User: The target is a UPF0033 domain-containing protein from a Myxococcales bacterium.

Target sequence: MDLRGEICPLTFVQIKLWLEEAPIGSTLEVLLDHEPATRQIPRSLSLFGQRFDGIEEIETGLWRLELTKVTPDPTELVP

Starting antibody Fv, numbered sequentially along each chain: VH: QVQLQQWGAGLLKPSETLSLTCGVYGESLSGYFWSWVRQPPGKRLEWIGEIFYTGYATYHPSLKSRVTISLDMSKNQFSLNLTSVTAADTAVYFCARLVIRRGSGFAPWGQGTLVTVSS VL: DIQMTQSPSFVSASVGDRVTITCRASQGVGIFLAWYQQKPGKAPKLVIYAISRLQSGVPSRFSGSGSGTEFTLTISSLQPEDFATYYCQHSYDYYSFGQGTKLEIK

Modelled complex:
């Protein structure tokens, strides 16, 4: 998923839409060039019960973020 | 039950390097962000930085040039180094885990270490 | 940088009272808002996360509400162990804490 040029909160909105359609166990790789999203996306994944797998700056100002769908309802906050 | 215990020298002279270590007991470092937060006497809490267990670290911009957070996966520990200290760095320093299963917040915390930088 | 401002700075109250503490952010922080309790000489303790979610082990007399830039922590019936300093905290970008509200026995 290429989110270059996107800014918060739209970056997580796109991930959430993918989570709604994806099977449990699916992985997603996300490209980001909006630096605040590198902090907000892991925190949002945590709140919605999904697994943040890691993030790497692959070039200056470009990040690759990985996540896994681990809960069936990505629109509900974890209790 | 996760517990954090911290240690390191509490009395420094100006220009020295602050070095603290946090040991994590009852759970692995894996899968979590690990943070350092400080509280100057009588003032609010100030976040210093965090590290994900893979080694990816983020620091508060005001401290980024002087701060390093590191992991030791074999000892289940993480550490704080803050270079070129001044009296403004006098504070109680806490290690903490970012809660990822129950939202965004720090729990548990270490017991705190008072670091005094003499003038 | 997002500034967090609490009011009041100081509350004097009696056991059994209902207490409300307000936190105002300089810009919207979404759902990334938490509350902490701190007693002298101790580490902070997480009370509320995600605006209104109660942390495990925290009594149900604690509640949180708000949206956008204005948030509240409410203690419905104050107990002796609730006298402490309370901090709000956002995690929208970095992490920033409010200046605190000290809750003292009347």
């Amino acid at each position: 998923m290429d989110l270059r040029g996107e800014i918060c909160p739209l970056t997580f909105v796109q991930i959430k839409l993918w989570l709604e359609e994806a099977p449990i166990g699916s992985t997603l790789e996300v490209l980001l060039d909006h630096e605040p999203a590198t902090r907000q996306i892991p925190r949002s994944l945590s709140l919605f019960g999904q697994r943040f797998d890691g993030i790497e700056e692959i070039e200056t100002g470009l990040w690759r973020l990985e996540l896994t769908k681990v809960t069936p309802d990505p629109t509900e906050l974890v209790p | 039950q996760v517990q954090l215990q911290q240690w390191g020298a509490g009395l420094l002279k100006p220009s020295e390097t602050l070095s603290l270590t946090c040991g994590v007991y009852g759970e692995s470092l894996s899968g979590y962000f690990w943070s350092w937060v400080r509280q100057p006497p009588g003032k609010r809490l100030e976040w210093i930085g965090e590290i994900f267990y893979t080694g990816y670290a983020t620091y508060h911009p005001s401290l980024k040039s002087r701060v390093t957070i590191s992991l030791d996966m074999s000892k289940n520990q993480f550490s704080l180094n803050l270079t070129s200290v001044t009296a403004a760095d006098t504070a109680v320093y806490f290690c903490a885990r970012l809660v990822i299963r129950r939202g965004s917040g720090f729990a548990p915390w270490g017991q705190g270490t008072l670091v005094t930088v003499s003038s | 940088d997002i500034q967090m401002t609490q009011s009041p700075s100081f509350v004097s109250a009696s056991v059994g009272d209902r207490v409300t503490i307000t936190c105002r952010a300089s810009q919207g922080v979404g759902i990334f808002l938490a509350w902490y309790q701190q007693k002298p000489g101790k580490a902070p303790k997480l009370v509320i996360y995600a605006i209104s979610r109660l942390q495990s082990g925290v009594p149900s007399r604690f509640s949180g509400s708000g949206s956008g830039t204005e948030f509240t922590l409410t203690i419905s019936s104050l107990q002796p162990e609730d006298f402490a300093t309370y901090y709000c905290q956002h995690s929208y970008d970095y992490y920033s804490f409010g200046q605190g509200t000290k809750l003292e026995i009347k």

All structures and binding effects here are computed, not measured.

In the first round, would the variant with H:V99Y, L:F32S and L:S91Y bind less well than the starting design?

Advisor: Yes, it is predicted to bind less well, so the start remains the running best. There, L:F32 rests against target R43, S44 and L47, the L:S91 backbone hydrogen-bonds to R43, and H:V99 grazes S46. Serine probably leaves L47 less covered, but the variant has no reliable pose to show this.

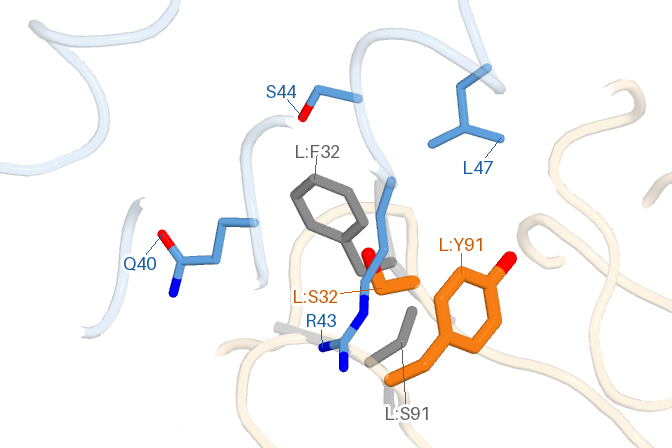
L:F32S and L:S91Y near target Q40, R43, S44 and L47, with old side chains gray, new ones orange and the target blue. Each close-up shows one of several predicted models, with close polar atoms joined by dashes; only those that persist from model to model count as bonds in the text.

User: If the running best acquires H:Y56F and L:D93V, which way does binding move?

Advisor: Sharply downward, the prediction says. H:Y56 lies against target I55 and W63 and hydrogen-bonds to W63, while L:D93 forms a salt bridge with R39. The new placement is uncertain, but losing the hydroxyl, the charge or both could explain the drop.

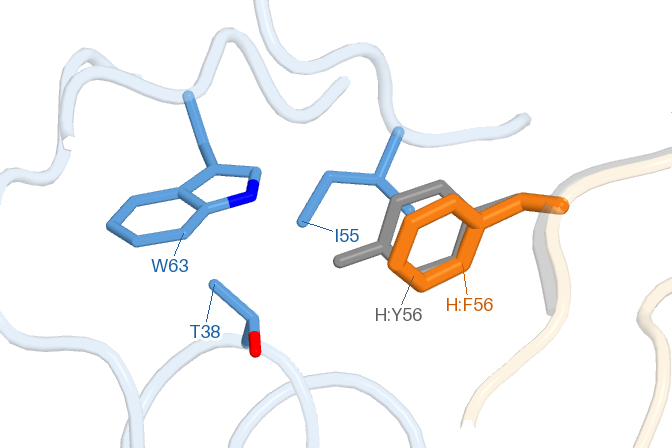
H:Y56F laid onto the earlier pose, near target T38, I55 and W63.

User: Does the variant with H:F52S and L:Y49Q lose or gain affinity?

Advisor: It loses a great deal of predicted affinity, and its position is unresolved. H:F52 covers target strand residues F52, D53 and G54, a surface serine is probably too small to span. The framework residue L:Y49 only brushes V78 and P79.

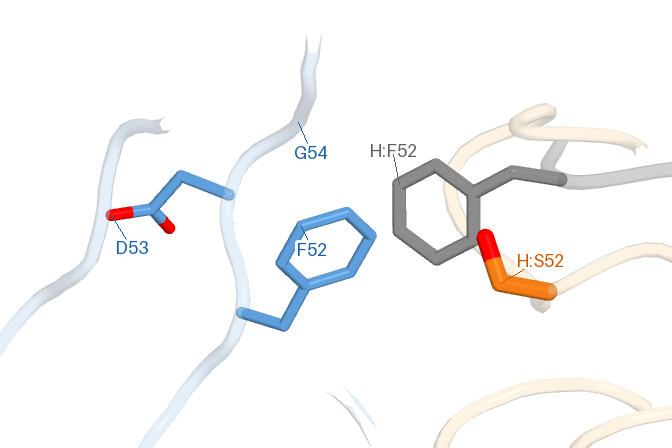
H:F52S beside target F52, D53 and G54.

User: Assess whether H:Y56F, H:G103L and L:Y92L together damage binding.

Advisor: They do; predicted binding suffers badly, with no dependable pose. The H:Y56 hydroxyl goes again, leucine may crowd the spot where H:G103 skims target S46 and L47, and L:Y92 no longer offers Q40 a ring. Their separate effects are unknown.

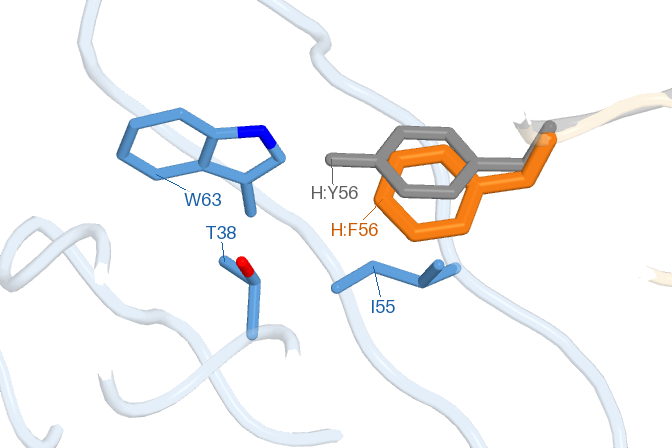
H:Y56F overlaid on the earlier pose, with target T38, I55 and W63.

User: Would H:F52V with L:F32W bind less well than the running best?

Advisor: Yes, far less well in the prediction, which cannot place it securely. Valine, like serine, offers the target strand less surface than H:F52. Tryptophan may be too bulky where L:F32 meets helix residues R43, S44 and L47.

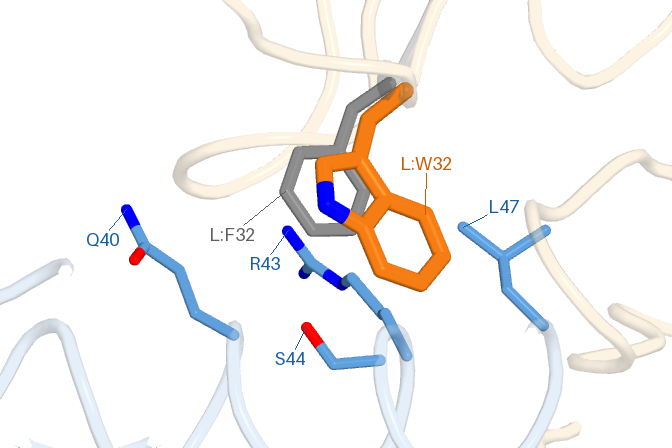
L:F32W laid onto the earlier pose, near target Q40, R43, S44 and L47.

User: Suppose the running best acquires H:G103T, L:Y94Q and L:Y95A. Where does binding go?

Advisor: Steeply downward, most likely. L:Y94 leans on target R39, and L:Y95 both touches and hydrogen-bonds to R43. No trustworthy pose emerges, but removing both rings plausibly strips support from these arginines, while threonine adds bulk near S46 and L47.

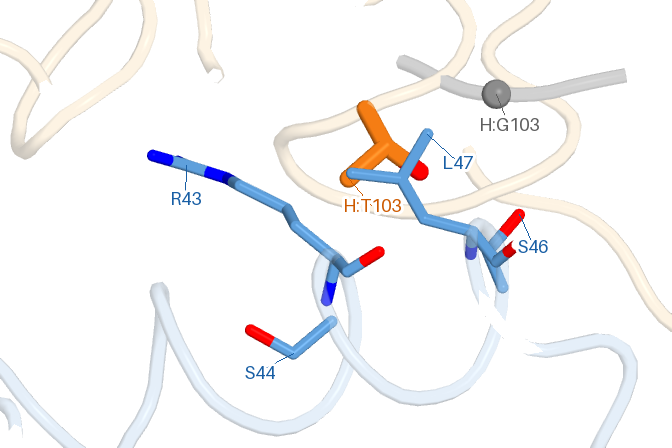
H:G103T superimposed on the earlier pose, by target R43, S44, S46 and L47.

User: Is affinity lost or gained with H:F33Y and L:D93S?

Advisor: Lost, by a wide predicted margin. H:F33 sits against target P42 and F52, a nonpolar patch that may not welcome a hydroxyl. Serine at L:93 cannot form the salt bridge with R39. With the docking uncertain, either could be responsible.

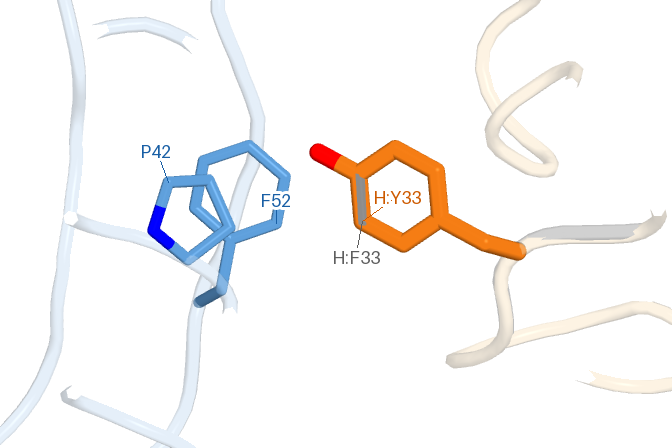
H:F33Y laid onto the earlier pose, facing target P42 and F52.

User: Assess whether H:I100V, H:R102P and L:I31F harm binding.

Advisor: They don't; predicted binding improves, and this becomes the running best. H:I100 contacts target S46 and bonds to it through the backbone, whereas valine only grazes it. Position H:102 trades a faint touch on P79 for one on S46. L:I31 rests on L47 and L77, but phenylalanine merely brushes L47.

The L:Y94 backbone gains a hydrogen bond to R43, yet the contacts overall explain little. Proline may help by stiffening CDR-H3.

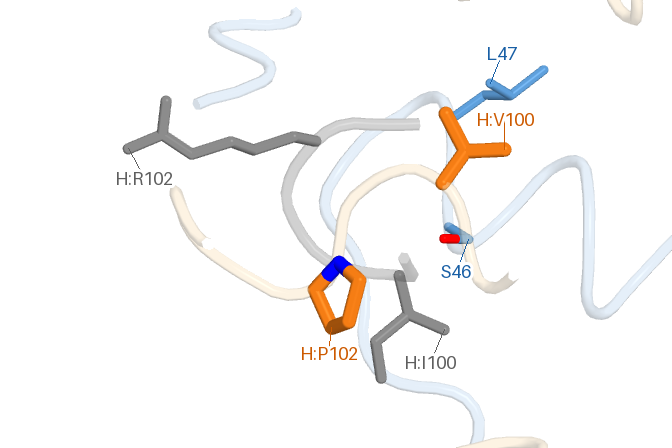
H:R102P and H:I100V near target S46 and L47, with the old binder laid onto the new pose.

User: Would adding H:V99Y, H:P102Q and L:Y94E give weaker binding than the running best?

Advisor: Yes, much weaker as modelled, with no settled pose. H:V99 and H:P102 lie lightly against target S46; tyrosine may crowd that spot, and glutamine may loosen the loop. Glutamate could in principle pair with R39, but it gives up the L:Y94 ring that supports that arginine.

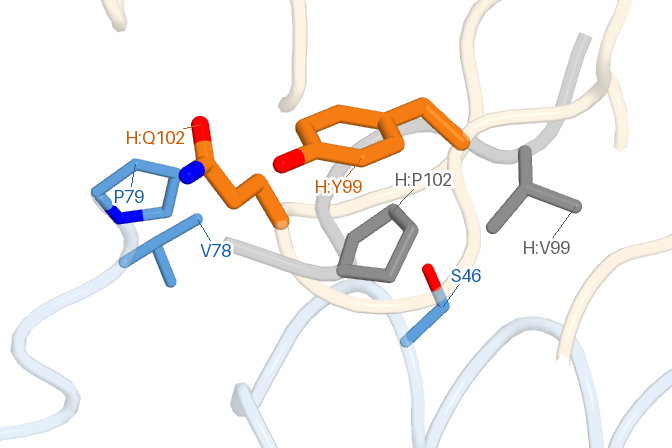
H:P102Q and H:V99Y laid onto the earlier pose, near target S46, V78 and P79.

User: If the running best takes on L:F32L and L:Y95I, which direction does binding move?

Advisor: Strongly upward in the prediction, making this the new running best. Leucine at L:32 keeps target R43 and L47 but releases S44, and isoleucine at L:95 still contacts R43. H:V99 now meets R43, while H:P102 and L:A50 close in on L47. Backbone hydrogen bonds from L:Y92 to Q40 and L:Y94 to R43 disappear.

The smaller, still hydrophobic side chains may let neighboring loops settle around the helix, though neither substitution is tested alone.

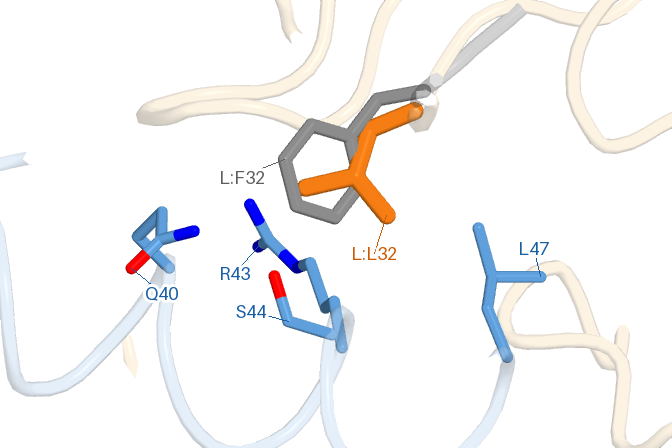
L:F32L beside target Q40, R43, S44 and L47.

User: Does the variant with L:L32F, L:S91A and L:Y92Q lose or gain affinity against the running best?

Advisor: It loses predicted affinity. Phenylalanine regains target S44, but the new contacts of H:V99, H:P102 and L:A50 vanish, consistent with a ring holding the loops away. Alanine at L:91 preserves both the packing and the backbone bond with R43. Glutamine only skims Q40 and R43, where L:Y92 sits firmly against Q40.

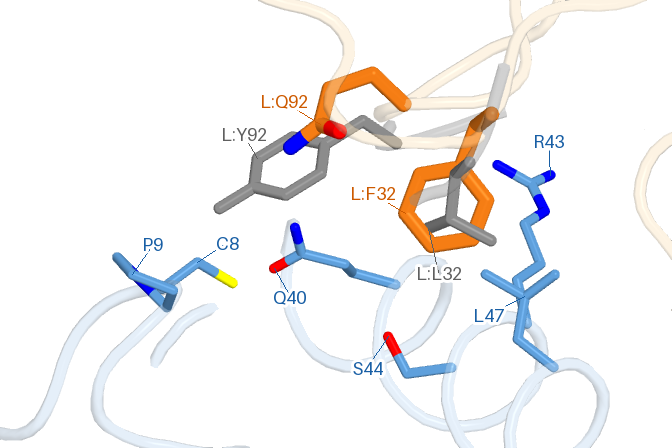
L:L32F and L:Y92Q with target C8, P9, Q40, R43, S44 and L47.

User: Assess whether H:A57P and L:I51A damage binding.

Advisor: They do; computed binding suffers greatly. Neither position steadily touches the target, before or after. Still, H:V99 loses target R43, and H:P102 and L:A50 lose L47. A new backbone bond from H:G103 to S46 and contact between L:F31 and L47 do not compensate. Altered loop shape is a plausible cause.

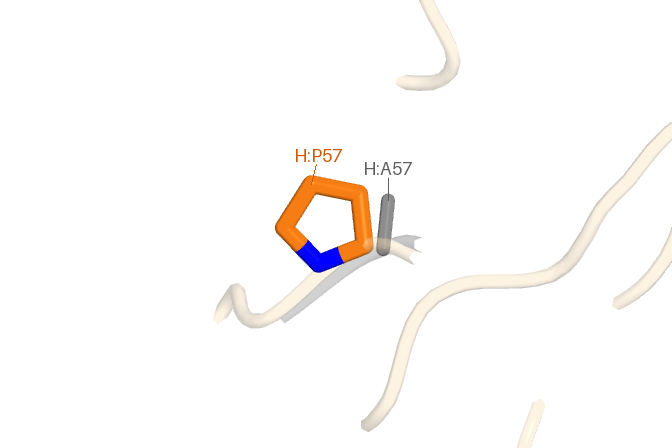
H:A57P, with no target residue close enough to draw.

User: Would H:G105P with L:I51A bind less well than the running best?

Advisor: Yes, less well by prediction. Both positions again stay clear of the target, yet L:F31 loses the contact with target L77 that it has in the running best, and L:S91 stops nestling against R43. The effect seems indirect, and the shared L:I51A is a suspect without being isolated.

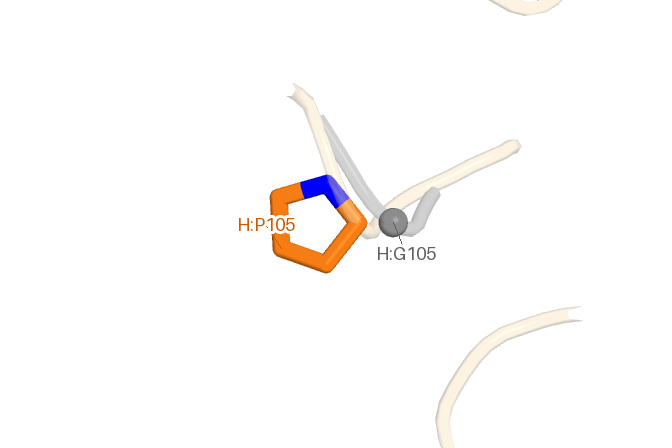
H:G105P, with no target residue near enough to show.

User: With H:T58N and H:F106E added to the running best, where does binding move?

Advisor: Probably nowhere; the prediction stays about flat, and neither is kept. Asparagine contacts target R39 as threonine does, and H:106 has no steady contact either way. L:Y94 gains a hydrogen bond to R39 while H:F52 loses G54, changes that may offset each other.

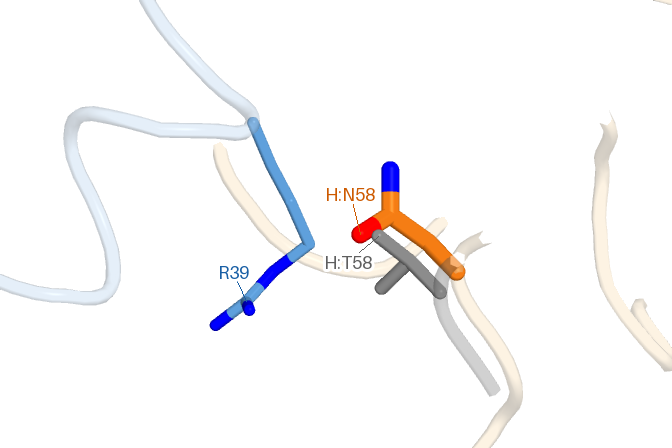
H:T58N next to target R39.

User: Do H:Y56N and L:S91Y cost or add affinity?

Advisor: They cost a lot of predicted affinity. H:Y56 rests on target I55 and hydrogen-bonds to W63, whereas the shorter asparagine hardly reaches I55 and loses the bond. H:F52 also slips off G54. Tyrosine at L:91 retains the R43 contacts, and L:Y49 gains L47, so the visible damage lies mainly along the target strand.

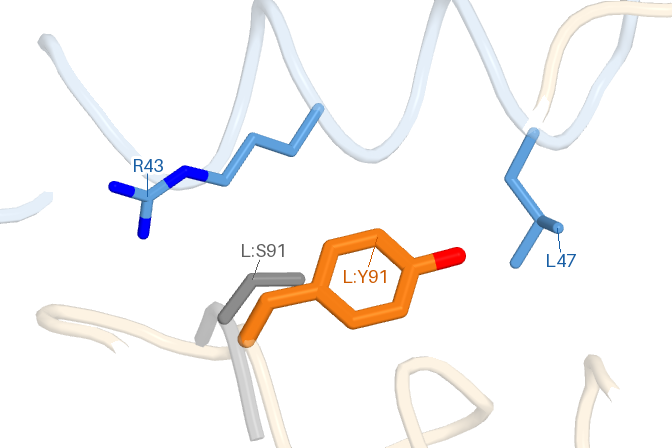
L:S91Y near target R43 and L47.

User: Which design is best overall, and what does this target want?

Advisor: The best carries H:I100V, H:R102P, L:I31F, L:F32L and L:Y95I. It has a confidently modelled interface and is predicted to bind far better than the start.

Its sequence is: VH: QVQLQQWGAGLLKPSETLSLTCGVYGESLSGYFWSWVRQPPGKRLEWIGEIFYTGYATYHPSLKSRVTISLDMSKNQFSLNLTSVTAADTAVYFCARLVVRPGSGFAPWGQGTLVTVSS VL: DIQMTQSPSFVSASVGDRVTITCRASQGVGFLLAWYQQKPGKAPKLVIYAISRLQSGVPSRFSGSGSGTEFTLTISSLQPEDFATYYCQHSYDYISFGQGTKLEIK

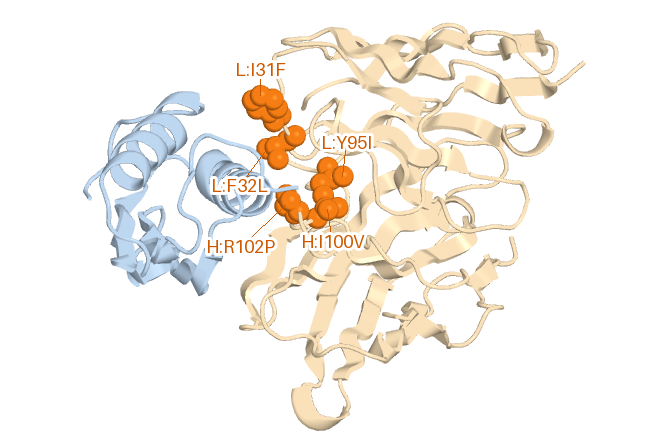
The final complex, with the target pale blue, the binder pale orange and side chains that differ from the start as orange spheres.

The predictions favor enclosing target helix residues R43 and L47. Medium-sized aliphatic side chains suit L:32 and L:95, with H:V99, H:P102 and L:A50 fitting close by. R43 also takes a salt bridge from H:E50 and backbone bonds from L:S91 and L:D93. R39 is served by the acid at L:93 and the ring at L:94, and Q40 by L:Y92.

On the neighboring surface, they favor aromatics: H:F33 against target P42 and F52, H:F52 across F52 to G54, and H:Y56, whose length and hydroxyl suit I55 and W63.

They disfavor variants that shrink those rings, remove the H:Y56 hydroxyl or L:D93 charge, add bulk at H:99, H:103 or L:91, or put serine or an aromatic at L:32. Even off the interface, L:I51A paired with proline at H:57 or H:105 fares poorly. Because substitutions always come in groups, these single-position preferences remain inferences.